Minibinder variants against the bacterial UPF0235 protein UR30_C0007G0024

The binder covered a patch of beta strands and adjoining loops on UR30_C0007G0024, a bacterial protein of the UPF0235 family. This surface presented a tyrosine, leucines and an isoleucine alongside charged side chains of both signs. The 90-residue binder met it with its second and fourth helices and a loop.

Target sequence: MLEKLKNHLASNSPTYLRVKVIPKSTKTEIVEILDDETIKIRLNAAPEKGKANIELIAYLSKTFKIPKNNITIISGHATPLKLIKII

Starting binder sequence: QLRELRRREPNDFYFLRRYIAYMLRKNGLKEEYEEFKEYEKEIEGEEGEEYEEEELEGAEFDEQDVRTLRRNFPSRIRALMRLVRRRRNQ

Structure prediction before any mutation:
Amino acid sequence: MLEKLKNHLASNSPTYLRVKVIPKSTKTEIVEILDDETIKIRLNAAPEKGKANIELIAYLSKTFKIPKNNITIISGHATPLKLIKII
Amino acid sequence: QLRELRRREPNDFYFLRRYIAYMLRKNGLKEEYEEFKEYEKEIEGEEGEEYEEEELEGAEFDEQDVRTLRRNFPSRIRALMRLVRRRRNQ
């Protein structure tokens, strides 16, 4: 489930991810990874753009053990569908 | 049918498409941008409807991103850059 993604991130830099976020949830977690490799993540954060993005970066940082400075939202700051770079 | 050729690297292909859209819009290539959006709908269906042109204005592509795209999709990046250069020379 997550293990393939963790292994990929450990071996590949930079990695580019397509992430779809669902705000206003009671828990921050990966919900599923779709067939096209889109990662669906629900966020315990208000839908305000800055708050959800901060929660997302913190979650990815903690989950994959990657410094927050190595995680960049390249595109989609204001929308649910995001292009994310991890180095 | 098991057609995974285009799906084998879906994140890299998504990365490429976002960069193409970004460069077309940034360089005032409006007709090409609209044509590209049409082709994206044929490839991905209607899922592109949720991200508007406004999301491209804040895009944060750097030189490493371009080098990665040029390595993985050299023909497509060369074609894009030729188009951009022709626009700038007008």

All structures and outcomes were computed rather than measured, with changes in binding taken from how a structure prediction model rated each variant's interface. Each round mutated the best binder so far, called the reference.

In round 1, Tyr14 to Phe was predicted to be beneficial, and the variant became the reference. This helix 2 tyrosine had rested against the target's Arg18, Leu81 and Leu83. Phenylalanine kept those partners and added the target's Lys82, although binder Asn11 lost a hydrogen bond to the backbone of target Arg18. A ring without the hydroxyl probably suited these largely nonpolar contacts better.

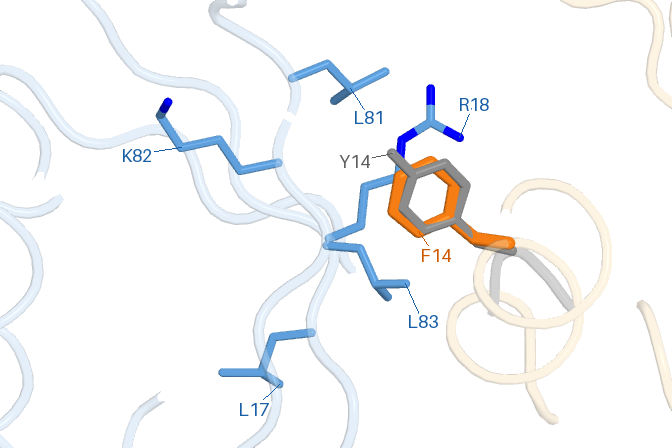
Tyr14 to Phe, with the old side chain in gray, the new one in orange, and target residues including Arg18, Leu81, Lys82 and Leu83 in blue. These views use one predicted model apiece and draw its polar contacts as dashes; the discussion ignores those that don't recur across predictions.

Round 2 changed Glu60 to Lys, and predicted affinity was far lower. The loop glutamate had formed a backbone-to-backbone hydrogen bond with target Ile74 and leaned on target His77. The variant could not be placed reliably on the target. Lysine can make the same backbone bond, so that contact did not explain the loss.

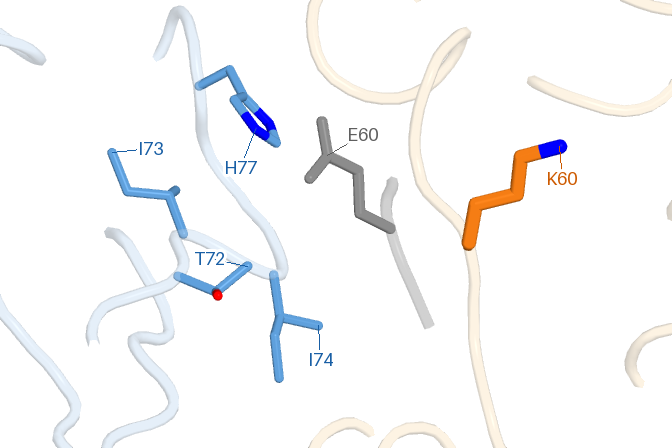
Glu60 to Lys, near the target's Ile74 and His77.

Phe15 to His, in round 3, came out far behind in the prediction. From helix 2, the phenylalanine had touched both Tyr16 and Leu83 of the target, whereas histidine gave no trustworthy complex. Its smaller, more polar ring was probably a poor match for that hydrophobic spot.

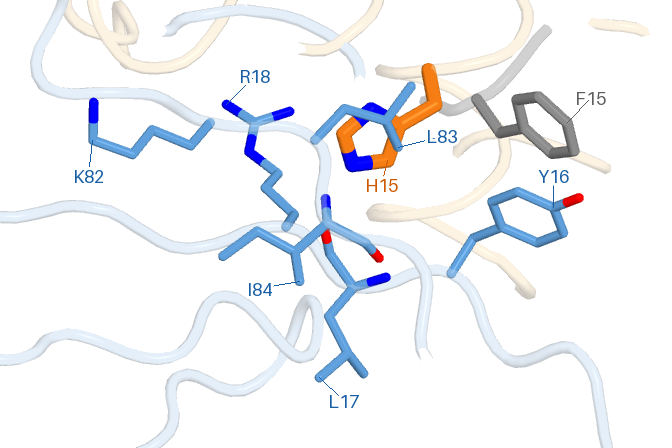
Phe15 to His, overlaid on the reference pose beside target Tyr16 and Leu83.

Round 4, Asp65 to Trp, was predicted to be strongly deleterious. This helix 4 aspartate had sat against the target's Tyr16 and Lys85, hydrogen bonding to the first and forming a salt bridge with the second. Tryptophan brought bulk and no charge, and the binder's position became uncertain.

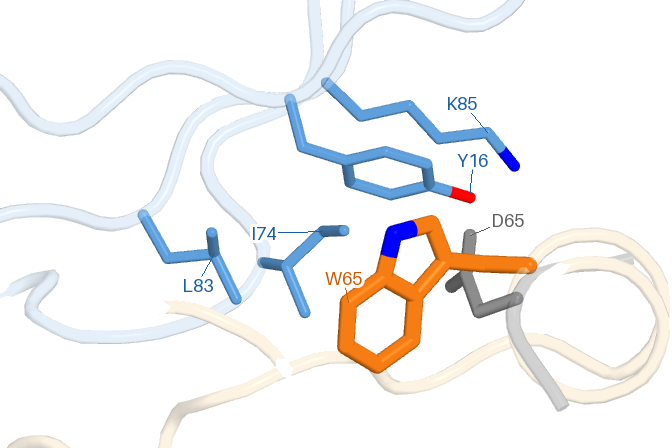
Asp65 to Trp, overlaid on the reference pose near target Tyr16 and Lys85.

In round 5, Asp65 to Leu underperformed badly in silico, with no dependable binding mode. Leucine is much nearer to aspartate in shape but can form neither the hydrogen bond nor the salt bridge. The two substitutions together suggested that the missing carboxylate mattered more than size.

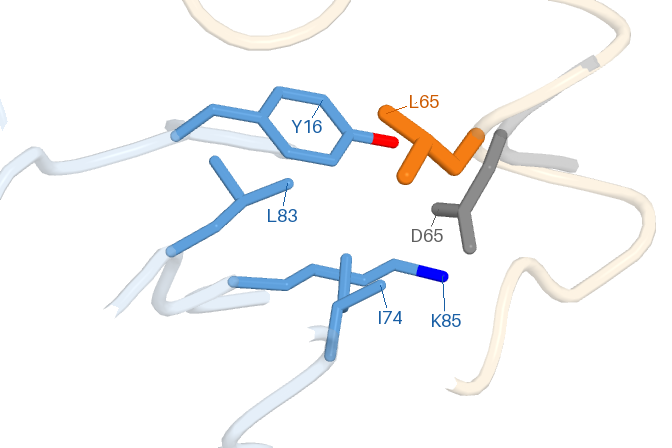
Asp65 to Leu, superposed on the reference pose with target Tyr16 and Lys85.

Round 6 combined Phe61 to Met with Asp62 to Asn, and predicted affinity fell sharply. In the binder's loop, Phe61 had covered target Ile74 and Leu83, while Asp62 had formed a salt bridge with target Lys85. The model found no convincing arrangement for the variant. An aromatic ring and a negative charge disappeared together, so neither could be singled out.

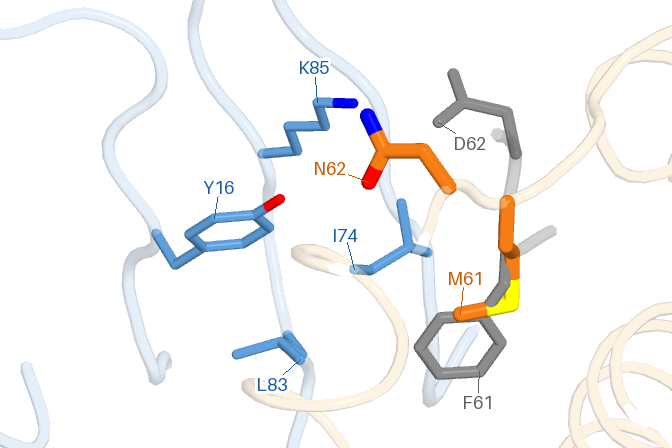
Phe61 to Met and Asp62 to Asn, with the target's Ile74, Leu83 and Lys85.

Round 7 took the binder's Arg18 to Tyr, which came out far behind in the prediction. In the reference, this helix 2 arginine hydrogen bonded to target Ser75 and the backbone of target Leu81, and lay against target Leu83. With tyrosine the docking was unreliable, perhaps because a rigid ring could not fit where the flexible chain had.

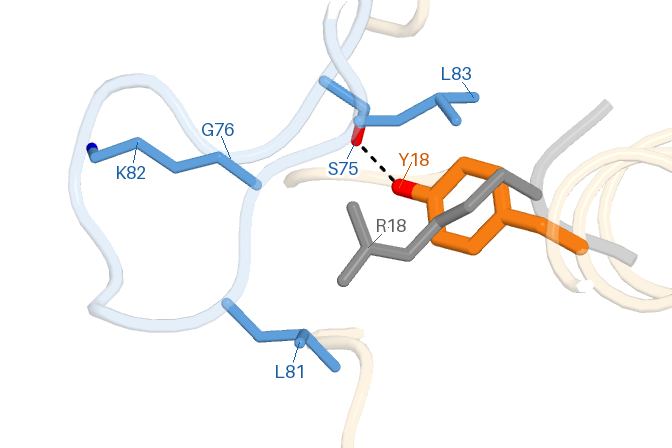
Binder Arg18 to Tyr, near target Ser75, Leu81 and Leu83.

Glu60 to Gly, in round 8, was predicted to be highly deleterious and left the complex poorly defined. Glycine has no side chain to offer target His77, and its flexibility may have loosened the stretch of backbone that paired with target Ile74.

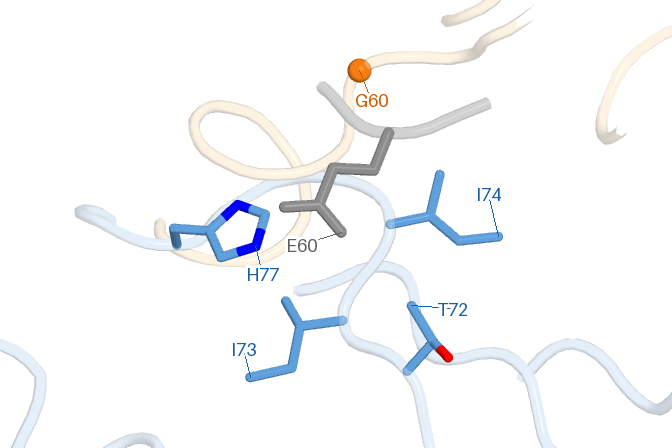
Glu60 to Gly, overlaid on the reference pose by target Ile74 and His77.

With Asn11 to Glu in round 9, predicted affinity was much lower. The helix 2 asparagine had hydrogen bonded to target Glu37 and the backbone of target Tyr16. No credible placement emerged for the variant. A charged glutamate side chain cannot donate hydrogen bonds as an amide does, and it would probably repel the target's Glu37.

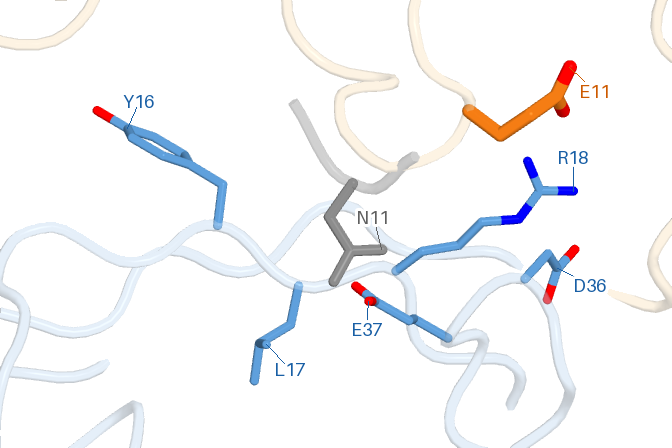
Asn11 to Glu, superposed on the reference pose near target Tyr16, Arg18 and Glu37.

Round 10, Glu49 to Tyr, was predicted to be about neutral, and the reference was retained. The loop glutamate had only grazed target Leu81, and tyrosine made no consistent contact, so there was apparently little to gain or lose.

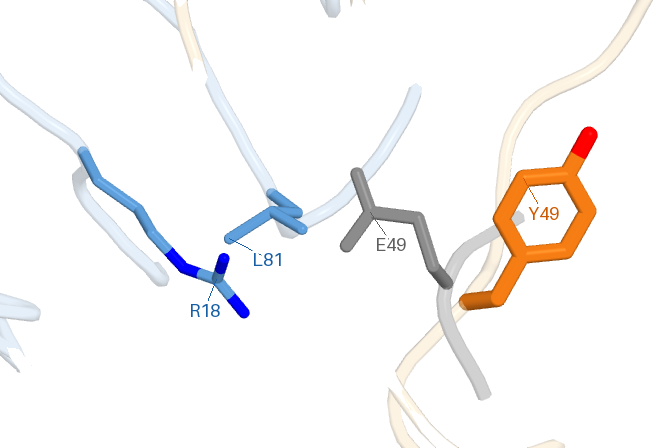
Glu49 to Tyr, with the target's Arg18 and Leu81.

In round 11, Glu60 to Asn greatly underperformed in silico, and its bound position was unresolved. Lysine, glycine and asparagine all removed a negative charge, which may have helped to position the loop beside target Ile74 and His77. No salt bridge was modelled for Glu60, however, so the contacts left the cause open.

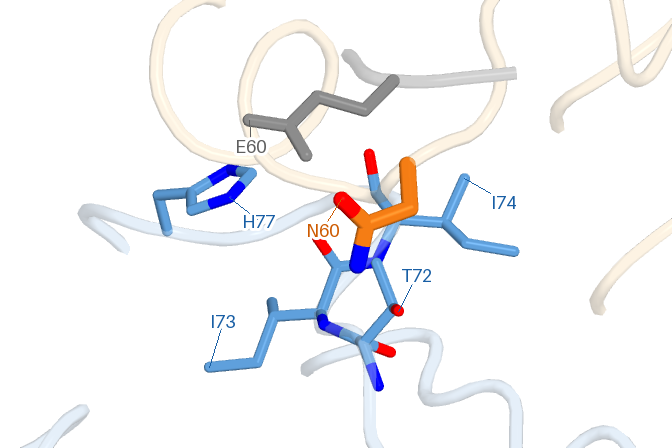
Glu60 to Asn, overlaid on the reference pose beside target Ile74 and His77.

Round 12 changed the binder's Arg18 to Phe, and predicted affinity dropped steeply. The model could not settle on a complex. Phenylalanine could not replace the hydrogen bonds to target Ser75 and Leu81, but it also shared tyrosine's bulky ring, and crowding near target Leu83 could account for both results.

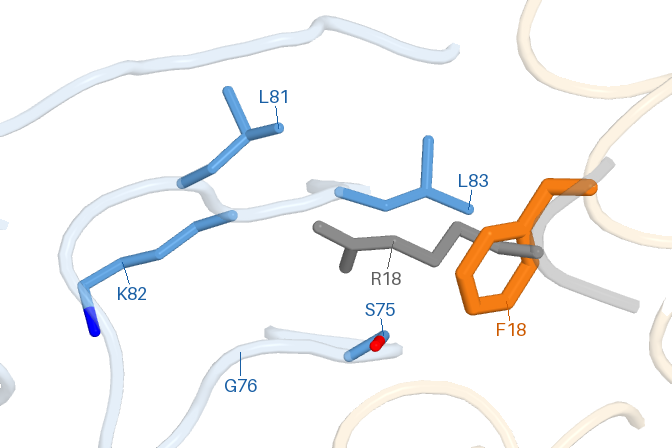
Binder Arg18 to Phe, beside target Ser75, Leu81 and Leu83.

Asp12 to Gln, in round 13, came out ahead in the prediction and joined Phe14 in the reference. The helix 2 aspartate had made no lasting target contact, while glutamine just brushed target Tyr16. The binder's neighbouring Asn11 moved its hydrogen bond from the backbone of target Tyr16 to that of target Arg18. So light a new contact suggested an indirect benefit, possibly from glutamine's greater preference for helices.

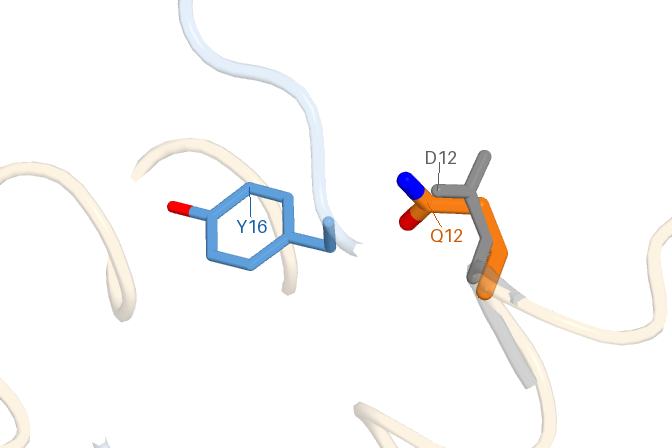
Asp12 to Gln, next to the target's Tyr16.

Round 14 paired Leu56 to Glu with Val84 to Ile, and predicted affinity was lower, so neither was kept. Loop position 56, previously without a stable partner, gained a hydrogen bond to target His77. Position 84 in helix 5 had no regular target contact in either form. Binder Arg18 gained packing against target Ser75, as did binder Tyr51 against target Pro80. Meanwhile binder Glu55 lost its hydrogen bond and packing with target Ala78, and binder Asn11 switched back to the backbone of target Tyr16. These mixed changes did not identify the cause or the mutation responsible.

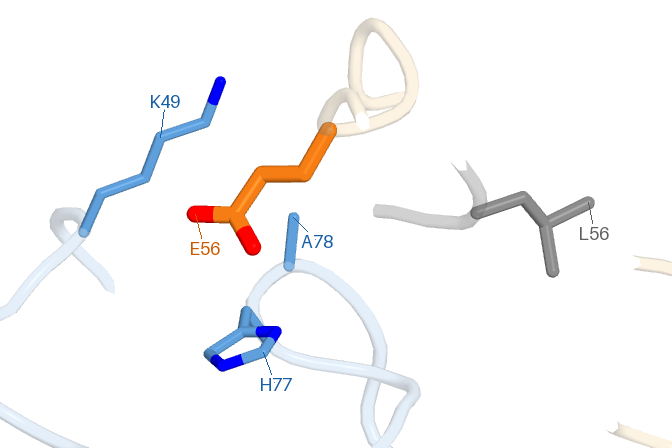
Leu56 to Glu, with the previous binder overlaid on the new pose near target Lys49, His77 and Ala78.

In round 15, Asp62 to Trp was predicted to be severely deleterious. It put a large neutral ring in place of the loop's salt bridge to target Lys85, and no reliable complex remained. As in round 6, the result was consistent with a need for negative charge here, though bulk could also have contributed.

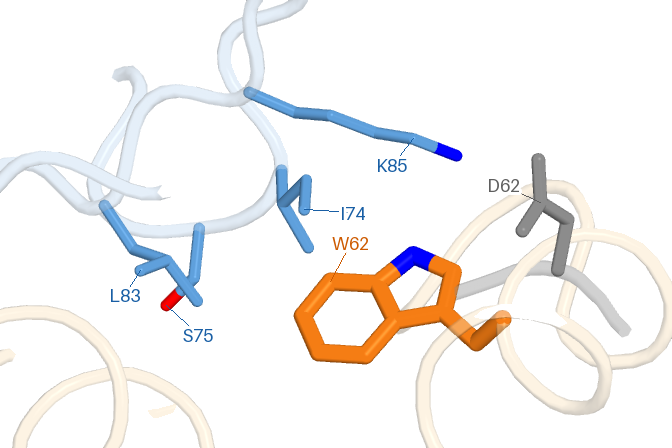
Asp62 to Trp, superposed on the reference pose near target Ile74 and Lys85.

Phe14 to Gln, in round 16, came out far behind in the prediction. Glutamine still lay against target Arg18 and added a hydrogen bond to it, but gave up the contacts with target Leu81, Lys82 and Leu83. The polar bond apparently could not repay the lost packing. Of the residues tried here, the most hydrophobic did best and the most polar worst.

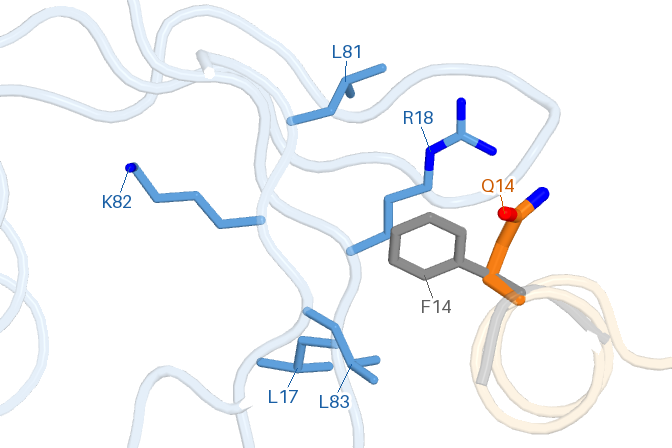
Phe14 to Gln, with the target's Arg18, Leu81, Lys82 and Leu83.

Round 17 changed the binder's Arg18 to Thr and Glu40 to Leu, and the variant outperformed the reference by a wide margin in silico, replacing it. Threonine stayed against target Leu83 without arginine's hydrogen bonds, while position 40 in helix 3 had no persistent target contact before or after. The binder's loop contacts also changed: Glu55 left target Ala78 for a backbone-to-backbone hydrogen bond with target Gly76, Ala59 settled against target Ser75, and Glu60 came away from target His77. A small residue at position 18 may have let the loop approach, which would fit the poor showing of both aromatics. Neither mutation was tested alone, so the credit belonged to the pair.

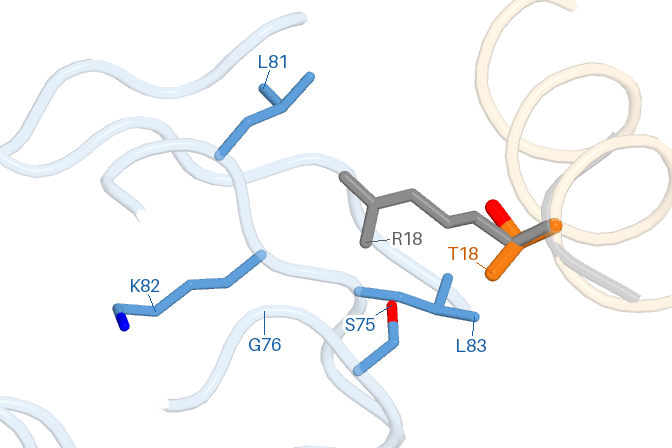
Binder Arg18 to Thr, near target Ser75, Gly76 and Leu83.

In round 18, Gly58 to Ile was predicted to be deleterious. The loop glycine had lightly touched target Ile74 and His77, whereas isoleucine held no steady contact. Binder Ala59 left target Ser75. Binder Glu55 traded its backbone pairing with target Gly76 for packing on that residue and other hydrogen bonds to the backbones of target Gly76 and His77. Glycine may have allowed a loop shape that a branched side chain resisted.

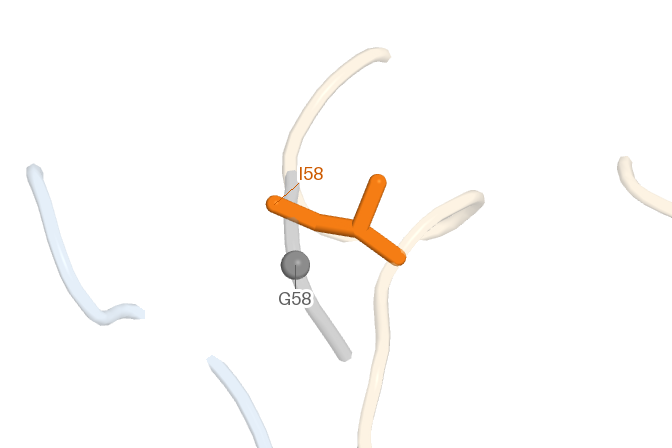
Gly58 to Ile, with no target residue near enough to be drawn.

Round 19 combined Phe15 to Trp with Gln64 to Val, and predicted affinity was far lower. Phe15 had nestled against target Tyr16 and Leu83, while Gln64 in helix 4 had touched target Pro14 and hydrogen bonded to target Lys85. The variant could not be docked with confidence. An oversized ring, the lost amide or both might have been responsible.

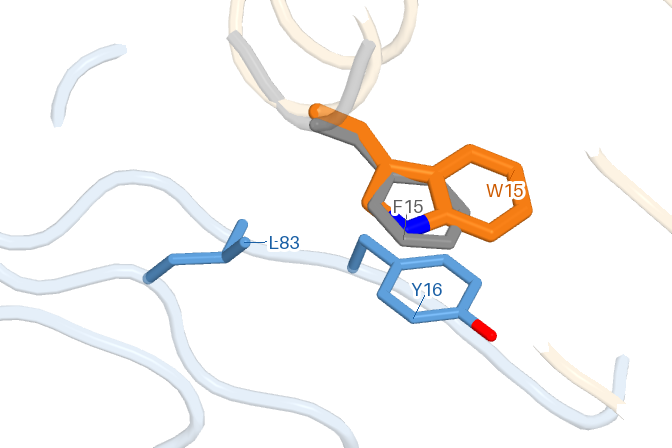
Phe15 to Trp, beside the target's Tyr16 and Leu83.

The best design overall was the round 17 variant, carrying Asp12 to Gln, Tyr14 to Phe, Arg18 to Thr and Glu40 to Leu. It came out far ahead of the start in the prediction, with a confidently modelled interface.

Final binder sequence: QLRELRRREPNQFFFLRTYIAYMLRKNGLKEEYEEFKEYLKEIEGEEGEEYEEEELEGAEFDEQDVRTLRRNFPSRIRALMRLVRRRRNQ

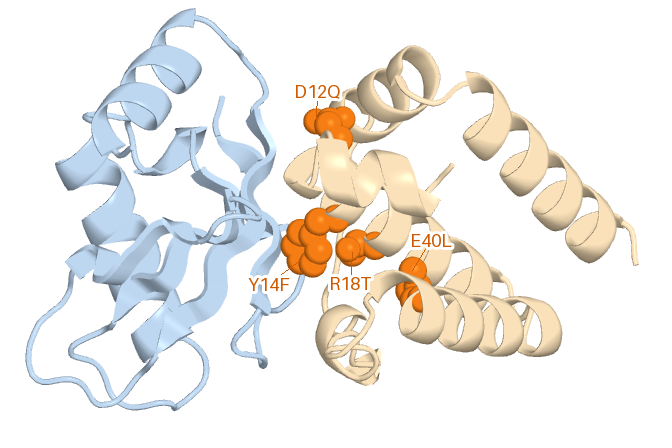
The whole final complex, with the target in pale blue, the binder in pale orange and the side chains that differ from the start as orange spheres.

The predictions favored a hydrophobic centre around the target's Leu83, built from binder Phe14, Phe15 and Phe61 and extending to target Leu81, Tyr16 and Ile74. Around it they favored matched polar groups: the amide of binder Asn11 facing target Glu37, and the carboxylates of binder Asp62 and Asp65 meeting target Lys85, with binder Gln64 alongside. The preferred binder loop kept Gly58 and Glu60 and paired its backbone with target Ile74 and Gly76. Glutamine was favored at binder position 12, as was a small threonine at 18 together with leucine at 40. On the binder, the predictions argued against polar replacements at 14 and 15, aromatic rings at 18, an acid at 11, a branched side chain at 58, and removal of the acids at 60, 62 and 65.